# Minibinder design review: a nucleoside 2-deoxyribosyltransferase-like protein

The target was a nucleoside 2-deoxyribosyltransferase-like protein from Chitinophagaceae.

Target sequence: MNVFNPPQRVIAHQRKIIFLAGSIEMGAAKEWQQQAIELFDSLIPEEEKNDYLILNPRRPDWDSSWKQAYEDPQFYQQVKWELSSLQKANYVLVYFDPATKSPVSMLELGAFHHKAIVVCPDGFWRKGNIDIFCEEFLIKQVADLENAVKLIVAD

Starting binder: ARISLRFRSRRRGDGYVLYYRFRIYDDDTGKLIYRDEGRFRVRDEVDAEKVARQIRRGIKAAVDDDDDYDDIDRLIRRLLRFLRRILRRLR

In silico complex, binder last:
């Protein structure tokens, strides 16, 4: 299965395109994206792996000296890549790490809730908002990443 | 597999909140091999159809065998009948 990170150009022709929309918080979040990728790799039948594209916005080469502002070209490119990828994805997997606040992930959930699958463990600072939001907008919330990956693979 | 789907509702404002739980047991050992639970707001028939689809999707993801699909469909039809019944009370 193909895994793309920014700023890689995305050619999205696969049957299942998954955006990993969740906690990064400049490295404060655990490496849940890698865990999800490993789960996909283990749970997708070998003959189906080419049908999958994973869009992972978390990049190891992020430079903390970049301004998170409109005028910073690296930040602008990252945000445009994320928004373009969210639009191309059929699945938006949103993981909320309790060690983070993840305000951008909450924004992305709101904008793309119709194709979201949510994992929000106990302890996330706004779990109450997430739970009520998912109840209200009929968003599937699952207990953990394994269940989220199983749901996508079985579709 | 043996599939158990339980659900209840509570009136809330102009609709209901549906609470559901499903469990999947291995036929040979009787052991629980999968469980899920959750809740959804159900205000009208459109919500009911979406909720049924989400629950069906979840149960389908947890079974390995196409032979279980008839059982899933029967359980989902029961859920839909329940949801339609409670929605008629809202008038």
């Amino acid at each position: 299965m193909n895994v793309f990170n920014p700023p890689q150009r995305v050619i999205a022709h696969q049957r299942k395109i998954i955006f990993l929309a969740g906690s990064i918080e400049m490295g404060a979040a655990k490496e849940w994206q890698q865990q999800a990728i490993e789960l996909f790799d283990s749970l997708i039948p070998e003959e189906e792996k080419n049908d999958y594209l994973i869009l992972n916005p978390r990049r190891p080469d992020w430079d903390s000296s970049w301004k998170q502002a409109y005028e910073d070209p690296q930040f602008y490119q990252q945000v445009k890549w994320e928004l373009s990828s969210l639009q191309k994805a059929n699945y938006v997997l949103v993981y909320f790490d309790p060690a983070t606040k993840s305000p951008v992930s909450m924004l992305e959930l709101g904008a793309f809730h119709h194709k979201a699958i949510v994992v929000c463990p106990d302890g996330f600072w706004r779990k109450g908002n997430i739970d009520i939001f998912c109840e209200e907008f009929l968003i599937k919330q699952v207990a953990d990443l394994e269940n989220a990956v199983k749901l996508i693979v079985a579709d | 597999a043996r599939i158990s789907l339980r659900f209840r509702s509570r009136r809330r404002g102009d609709g209901y909140v549906l609470y559901y739980r499903f469990r999947i047991y291995d036929d040979d050992t009787g052991k629980l091999i999968y469980r899920d639970e959750g809740r959804f707001r159900v205000r009208d028939e459109v919500d009911a159809e979406k909720v049924a689809r989400q629950i069906r999707r979840g149960i389908k993801a947890a079974v390995d065998d196409d032979d279980d699909y008839d059982d899933i469909d029967r359980l989902i039809r029961r859920l839909l009948r329940f949801l339609r019944r409670i929605l008629r009370r809202l008038r």

All structures were computed rather than measured, so every effect on binding is a prediction.

## The strands and the helix center

The first mutant, R12P with D36S, underperformed the starting design by a wide margin in silico. On the binder's strands, R12 had formed a salt bridge with target E135, and D36 with target K140. The mutant could not be placed reliably. Lost charge pairing or a proline-distorted strand may have been responsible.

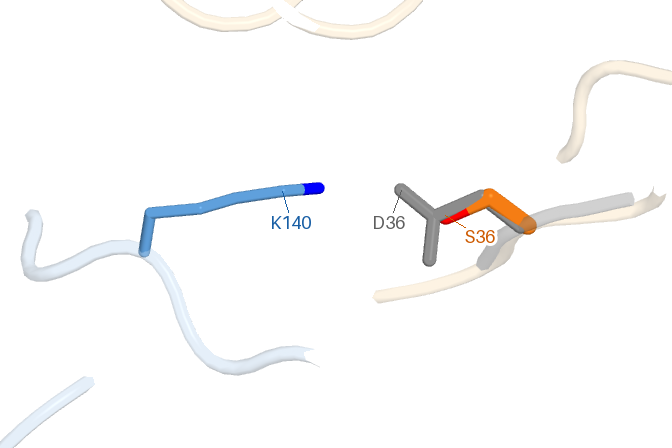
D36S near target K140, overlaid on the earlier pose, with the old side chain gray, the new one orange and target residues blue. These views use one predicted model apiece and draw its polar contacts as dashes; some don't hold up in repeat predictions, and the text doesn't count them.

F40Y with R41K, both on the third strand, brought a predicted gain and became the baseline. Binder Y40 lay against target L138, as F40 had. K41 kept the backbone hydrogen bond to target E135 but gave up arginine's salt bridge to target E136, while binder Q54 gained contact with target K140. Neither swap could be credited alone.

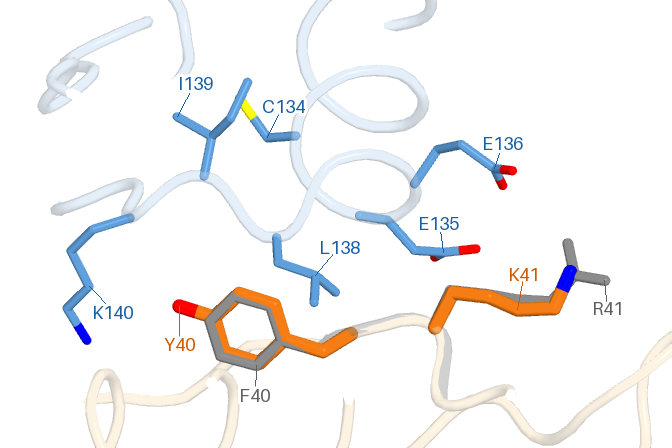
F40Y and R41K beside target E135, E136, L138 and K140.

The helix swaps V46E and Q54W produced a large predicted loss. Binder V46 had made no steady target contact, whereas Q54 had hydrogen-bonded to the backbone of target L138 and touched target K140. With no dependable pose for the mutant, contacts did not explain the result.

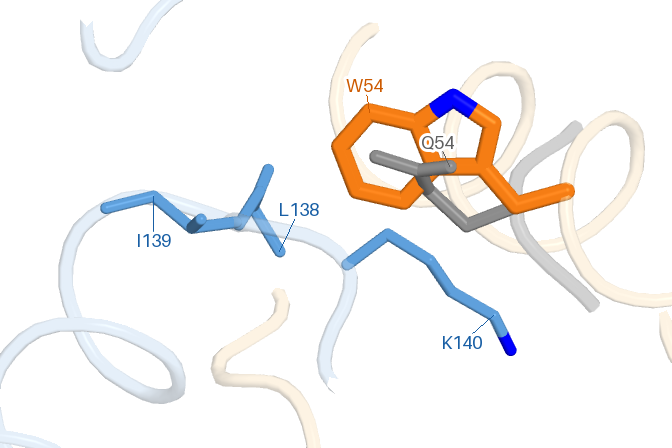
Q54W with target L138, I139 and K140.

Pairing Y34N with R39Y on the third strand underperformed heavily in silico. Binder Y34 had hydrogen-bonded to target N147, and R39 had lain along target E135 in a salt bridge. The mutant's placement was uncertain, but a rigid ring may suit that acidic surface less well than a long, flexible chain.

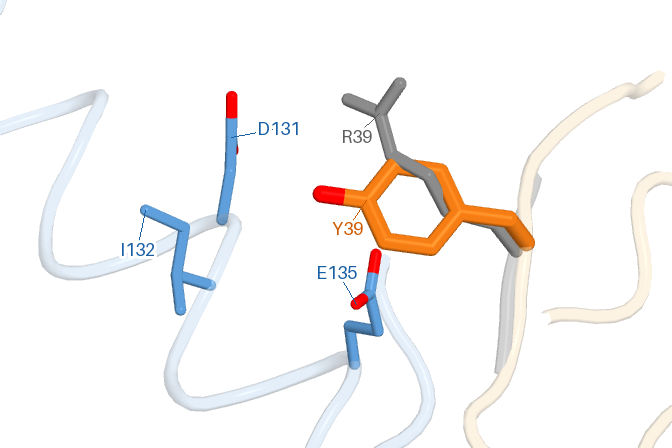
R39Y overlaid on the earlier pose, near target D131, I132 and E135.

Q54W returned alongside R57L, and this mutant outperformed the baseline in silico and replaced it. Binder W54 kept the hydrogen bond to the backbone of target L138 and reached target L151 as well as K140. L57 lost the salt bridge to target D155 but rested against L151, A154 and D155, and binder A61 gained contact with target K150. Broader nonpolar coverage around L151 plausibly helped. Tryptophan was evidently tolerated here, casting suspicion on its earlier partner, V46E.

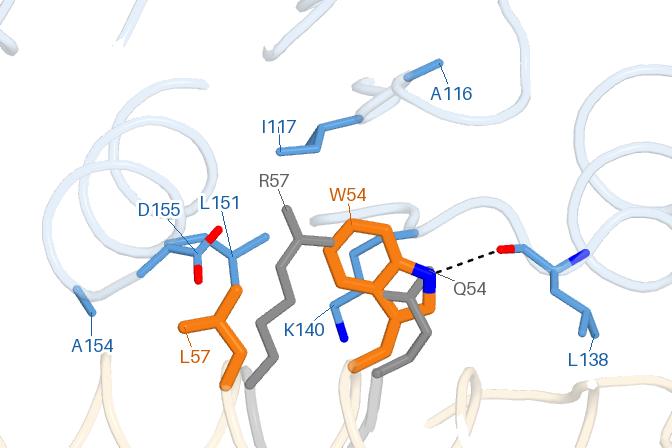
Q54W and R57L among target L138, K140, L151, A154 and D155.

## Around target E135 and L138

A large predicted loss followed R39F with K50F. The swaps removed binder R39's charge pairing with target E135 and replaced a helix lysine that had leaned on target L138. No reliable pose emerged. An aromatic residue at position 39 had again accompanied a loss, although K50F could also have contributed.

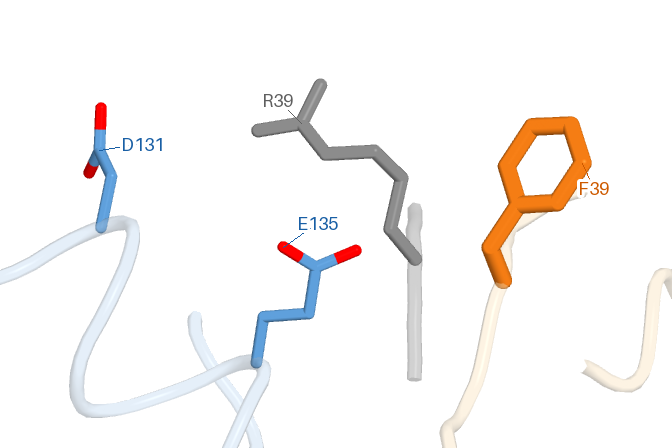
R39F with target D131 and E135.

The mutant carrying R12V and D47E fell far below the baseline in silico. Valine could not reproduce binder R12's salt bridge to target E135, and glutamate lengthened a helix side chain that had sat against target L138. Crowding there was conceivable, but the modeled complex was too uncertain to show it.

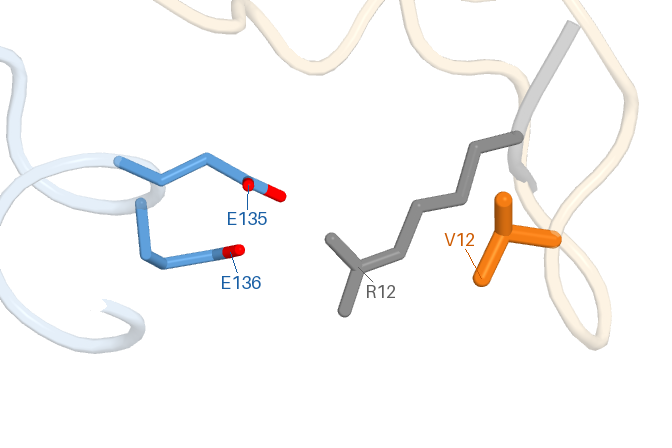
R12V overlaid on the earlier pose, near target E135 and E136.

The adjacent strand swaps R39Y and Y40L gave a steep predicted loss. Binder R39 had engaged target E135 and Y40 had covered target L138, so the changes affected both a charged and a nonpolar contact. No trustworthy placement was found, and the recurring losses with a ring at position 39 left leucine's own effect unclear.

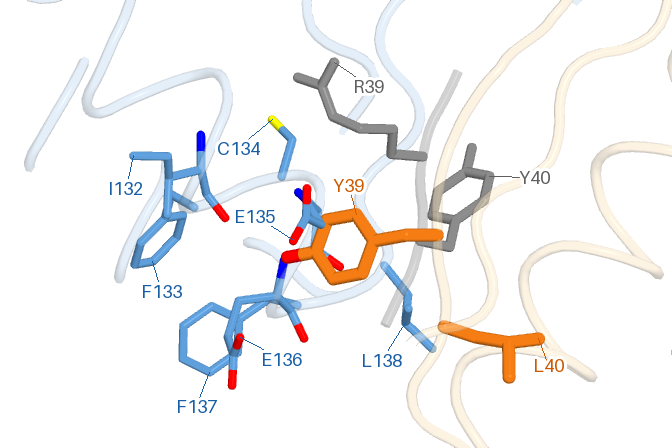
R39Y and Y40L overlaid on the earlier pose, with target E135, E136, F137 and L138.

K41R with W54D strongly underperformed in silico. The restored binder R41 kept the backbone hydrogen bond to target E135 and touched E136. D54, however, only grazed target L138 and K140 and no longer reached L151, although binder K50 picked up a hydrogen bond to the L138 backbone. Since the starting design had accommodated R41, losing the tryptophan's broad surface seemed the likelier cause.

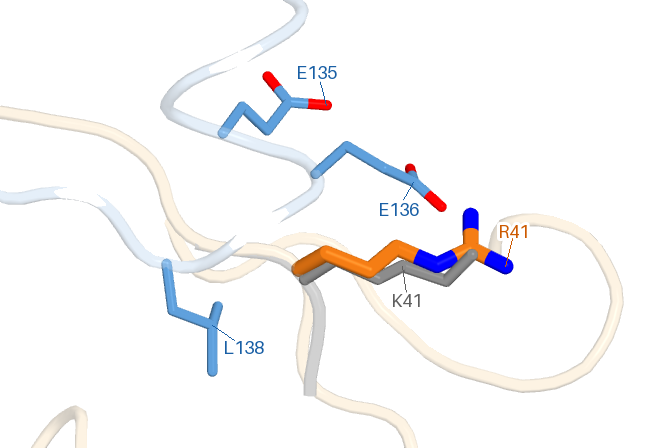
K41R beside target E135, E136 and L138.

## Along the helix, from target L138 to D155

Combining Y40E with K60I led to a large predicted loss. Binder Y40 had contacted target L138, while K60, on the helix, had touched target A154 and hydrogen-bonded to its backbone. The mutant had no credible pose. A carboxylate would be a poor partner for leucine, and isoleucine's side chain cannot donate a hydrogen bond, so either swap could have hurt.

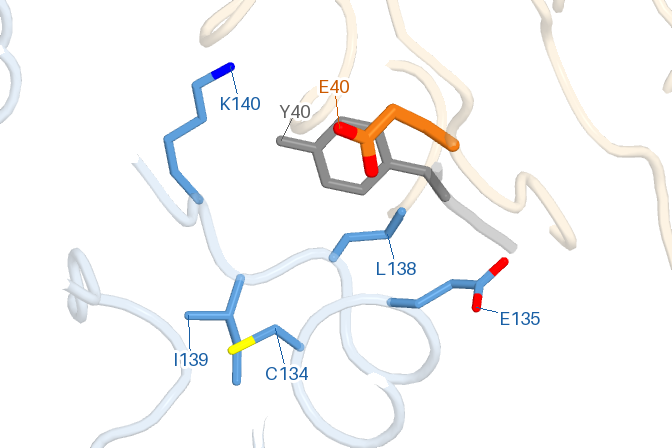
Y40E near target E135, L138, I139 and K140.

With V51I and L57Y, the binder greatly underperformed in silico. Its V51 had sat against target L138, and L57 against target L151, A154 and D155. Both swaps added bulk to the helix face and may have overfilled it, though no dependable structure confirmed a clash.

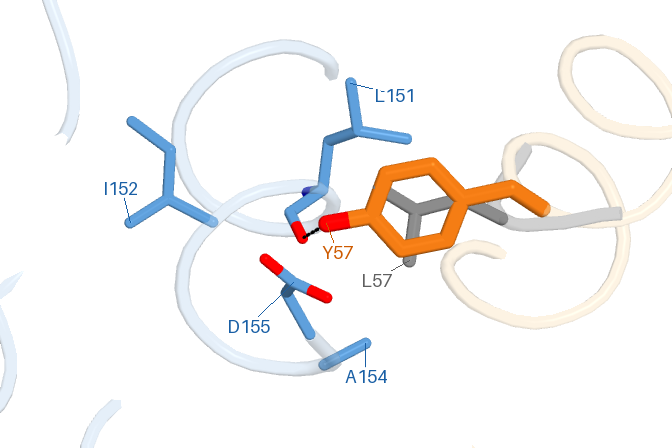
L57Y with target L151, A154 and D155.

V51G with K60D registered a heavy predicted loss. Binder G51 scarcely reached target L138, and D60 retained little contact with target A154, where lysine had supplied a hydrogen bond. A new salt bridge from binder K41 to target E136 did not compensate. Besides removing a nonpolar side chain, glycine may have loosened the helix.

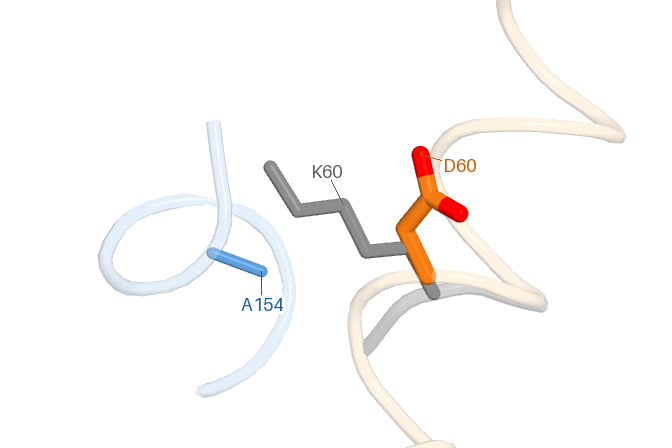
K60D beside target A154.

## The loop and its neighbors

R39Q plus the loop swap R43Y underperformed the baseline by far in silico. Binder Q39 only brushed target E135, and Y43 kept neither arginine's salt bridge to target E136 nor its hydrogen bond to that residue's backbone. Binder K41 gained a salt bridge to E135, but Y20 and D36 lost their polar links to target K140, and Y34 its packing against target N147. These wider losses suggested that the sheet had shifted.

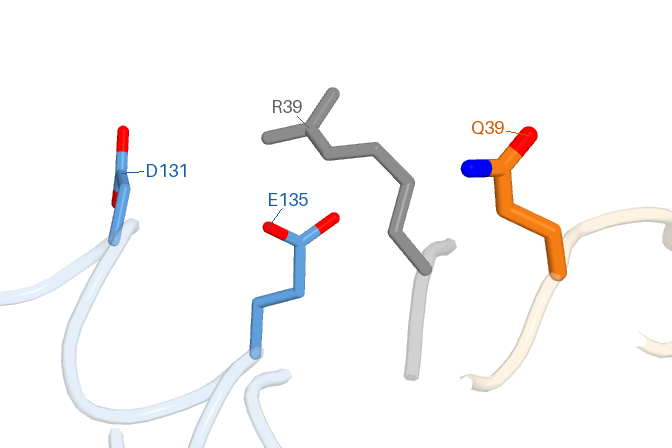
R39Q near target D131 and E135.

For K50Y with W54D, the predicted loss was large. Binder K50 had touched target L138, and W54 had spanned target L138, K140 and L151. The mutant could not be positioned with confidence. The result matched the previous W54D mutant, suggesting that a short acid was a poor substitute, although that swap was never tested alone.

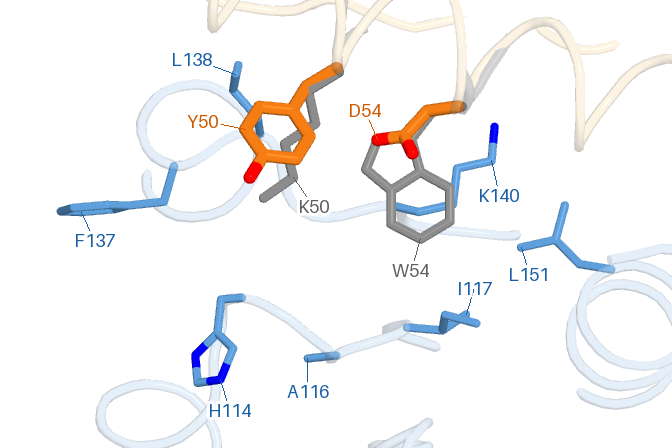
K50Y and W54D overlaid on the earlier pose, among target I117, L138, K140 and L151.

R43Y with V51I yielded a predicted loss, though a milder one. Binder I51 still lay against target L138, whereas Y43 made only faint contact with target E136. New contacts from binder K41 to E136 and from W54 to target I117 did not make up the difference. The missing polar bonds of R43 seemed the likelier cause, and the fit of I51 pointed toward L57Y in the earlier V51I mutant.

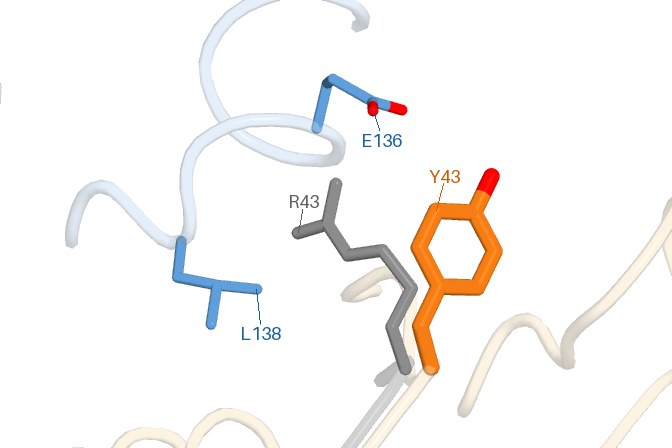
R43Y with target E136 and L138.

## Strand contacts with target E135 and N147

R12Q with Y34N outperformed the baseline in silico, and both swaps were kept. Binder Q12 had no steady target contact, N34 only skimmed target N147, and R39 lost its salt bridge to target E135 while staying against it. These contacts did not explain the gain. They did indicate that R12's salt bridge and Y34's ring were dispensable here, shifting suspicion for earlier losses toward D36S, D47E and R39Y, without clearing proline or valine at position 12.

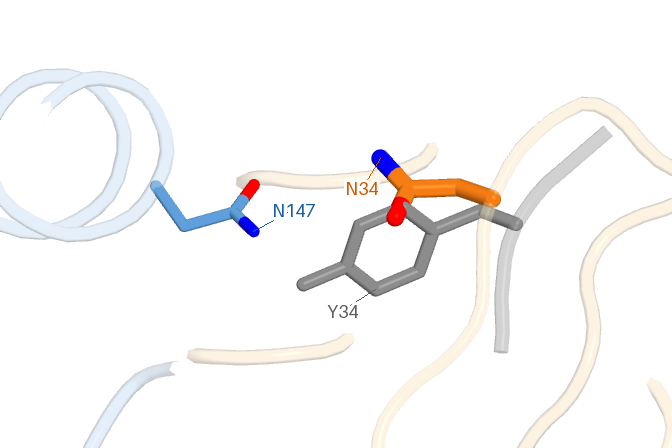
Y34N beside target N147.

## The whole interface

That mutant was the best design overall. It carried R12Q, Y34N, F40Y, R41K, Q54W and R57L, had a confidently modeled interface, and far outperformed the start in silico.

Final binder: ARISLRFRSRRQGDGYVLYYRFRIYDDDTGKLINRDEGRYKVRDEVDAEKVARWIRLGIKAAVDDDDDYDDIDRLIRRLLRFLRRILRRLR

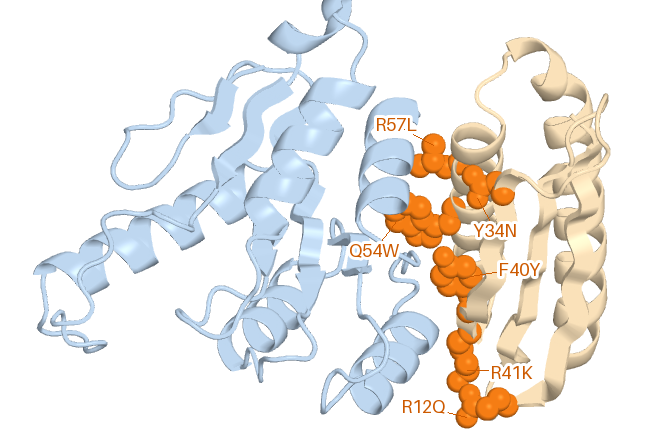
The final complex, with the target pale blue, the binder pale orange and side chains that differ from the start as orange spheres.

The predictions favored a binder that surrounded target L138 with Y40, D47, K50 and V51, then extended nonpolar contact toward target L151 through a large aromatic at 54, leucine at 57 and A61. Polar contacts bordered this patch. Binder K41 paired its backbone with that of target E135, the positive R43 engaged target E136, Y20 and the acidic D36 held target K140, and K60 hydrogen-bonded to the backbone of target A154. Arginine appeared preferable at binder position 39 even without its salt bridge, while positions 12 and 34 accepted neutral polar residues.

The predictions argued against acids at binder positions 40, 46, 54 and 60, aromatic rings at 39, 43, 50 and 57, and glycine at 51, and for caution in altering D36 or D47. Because every mutant carried paired swaps, each of these preferences remained an inference.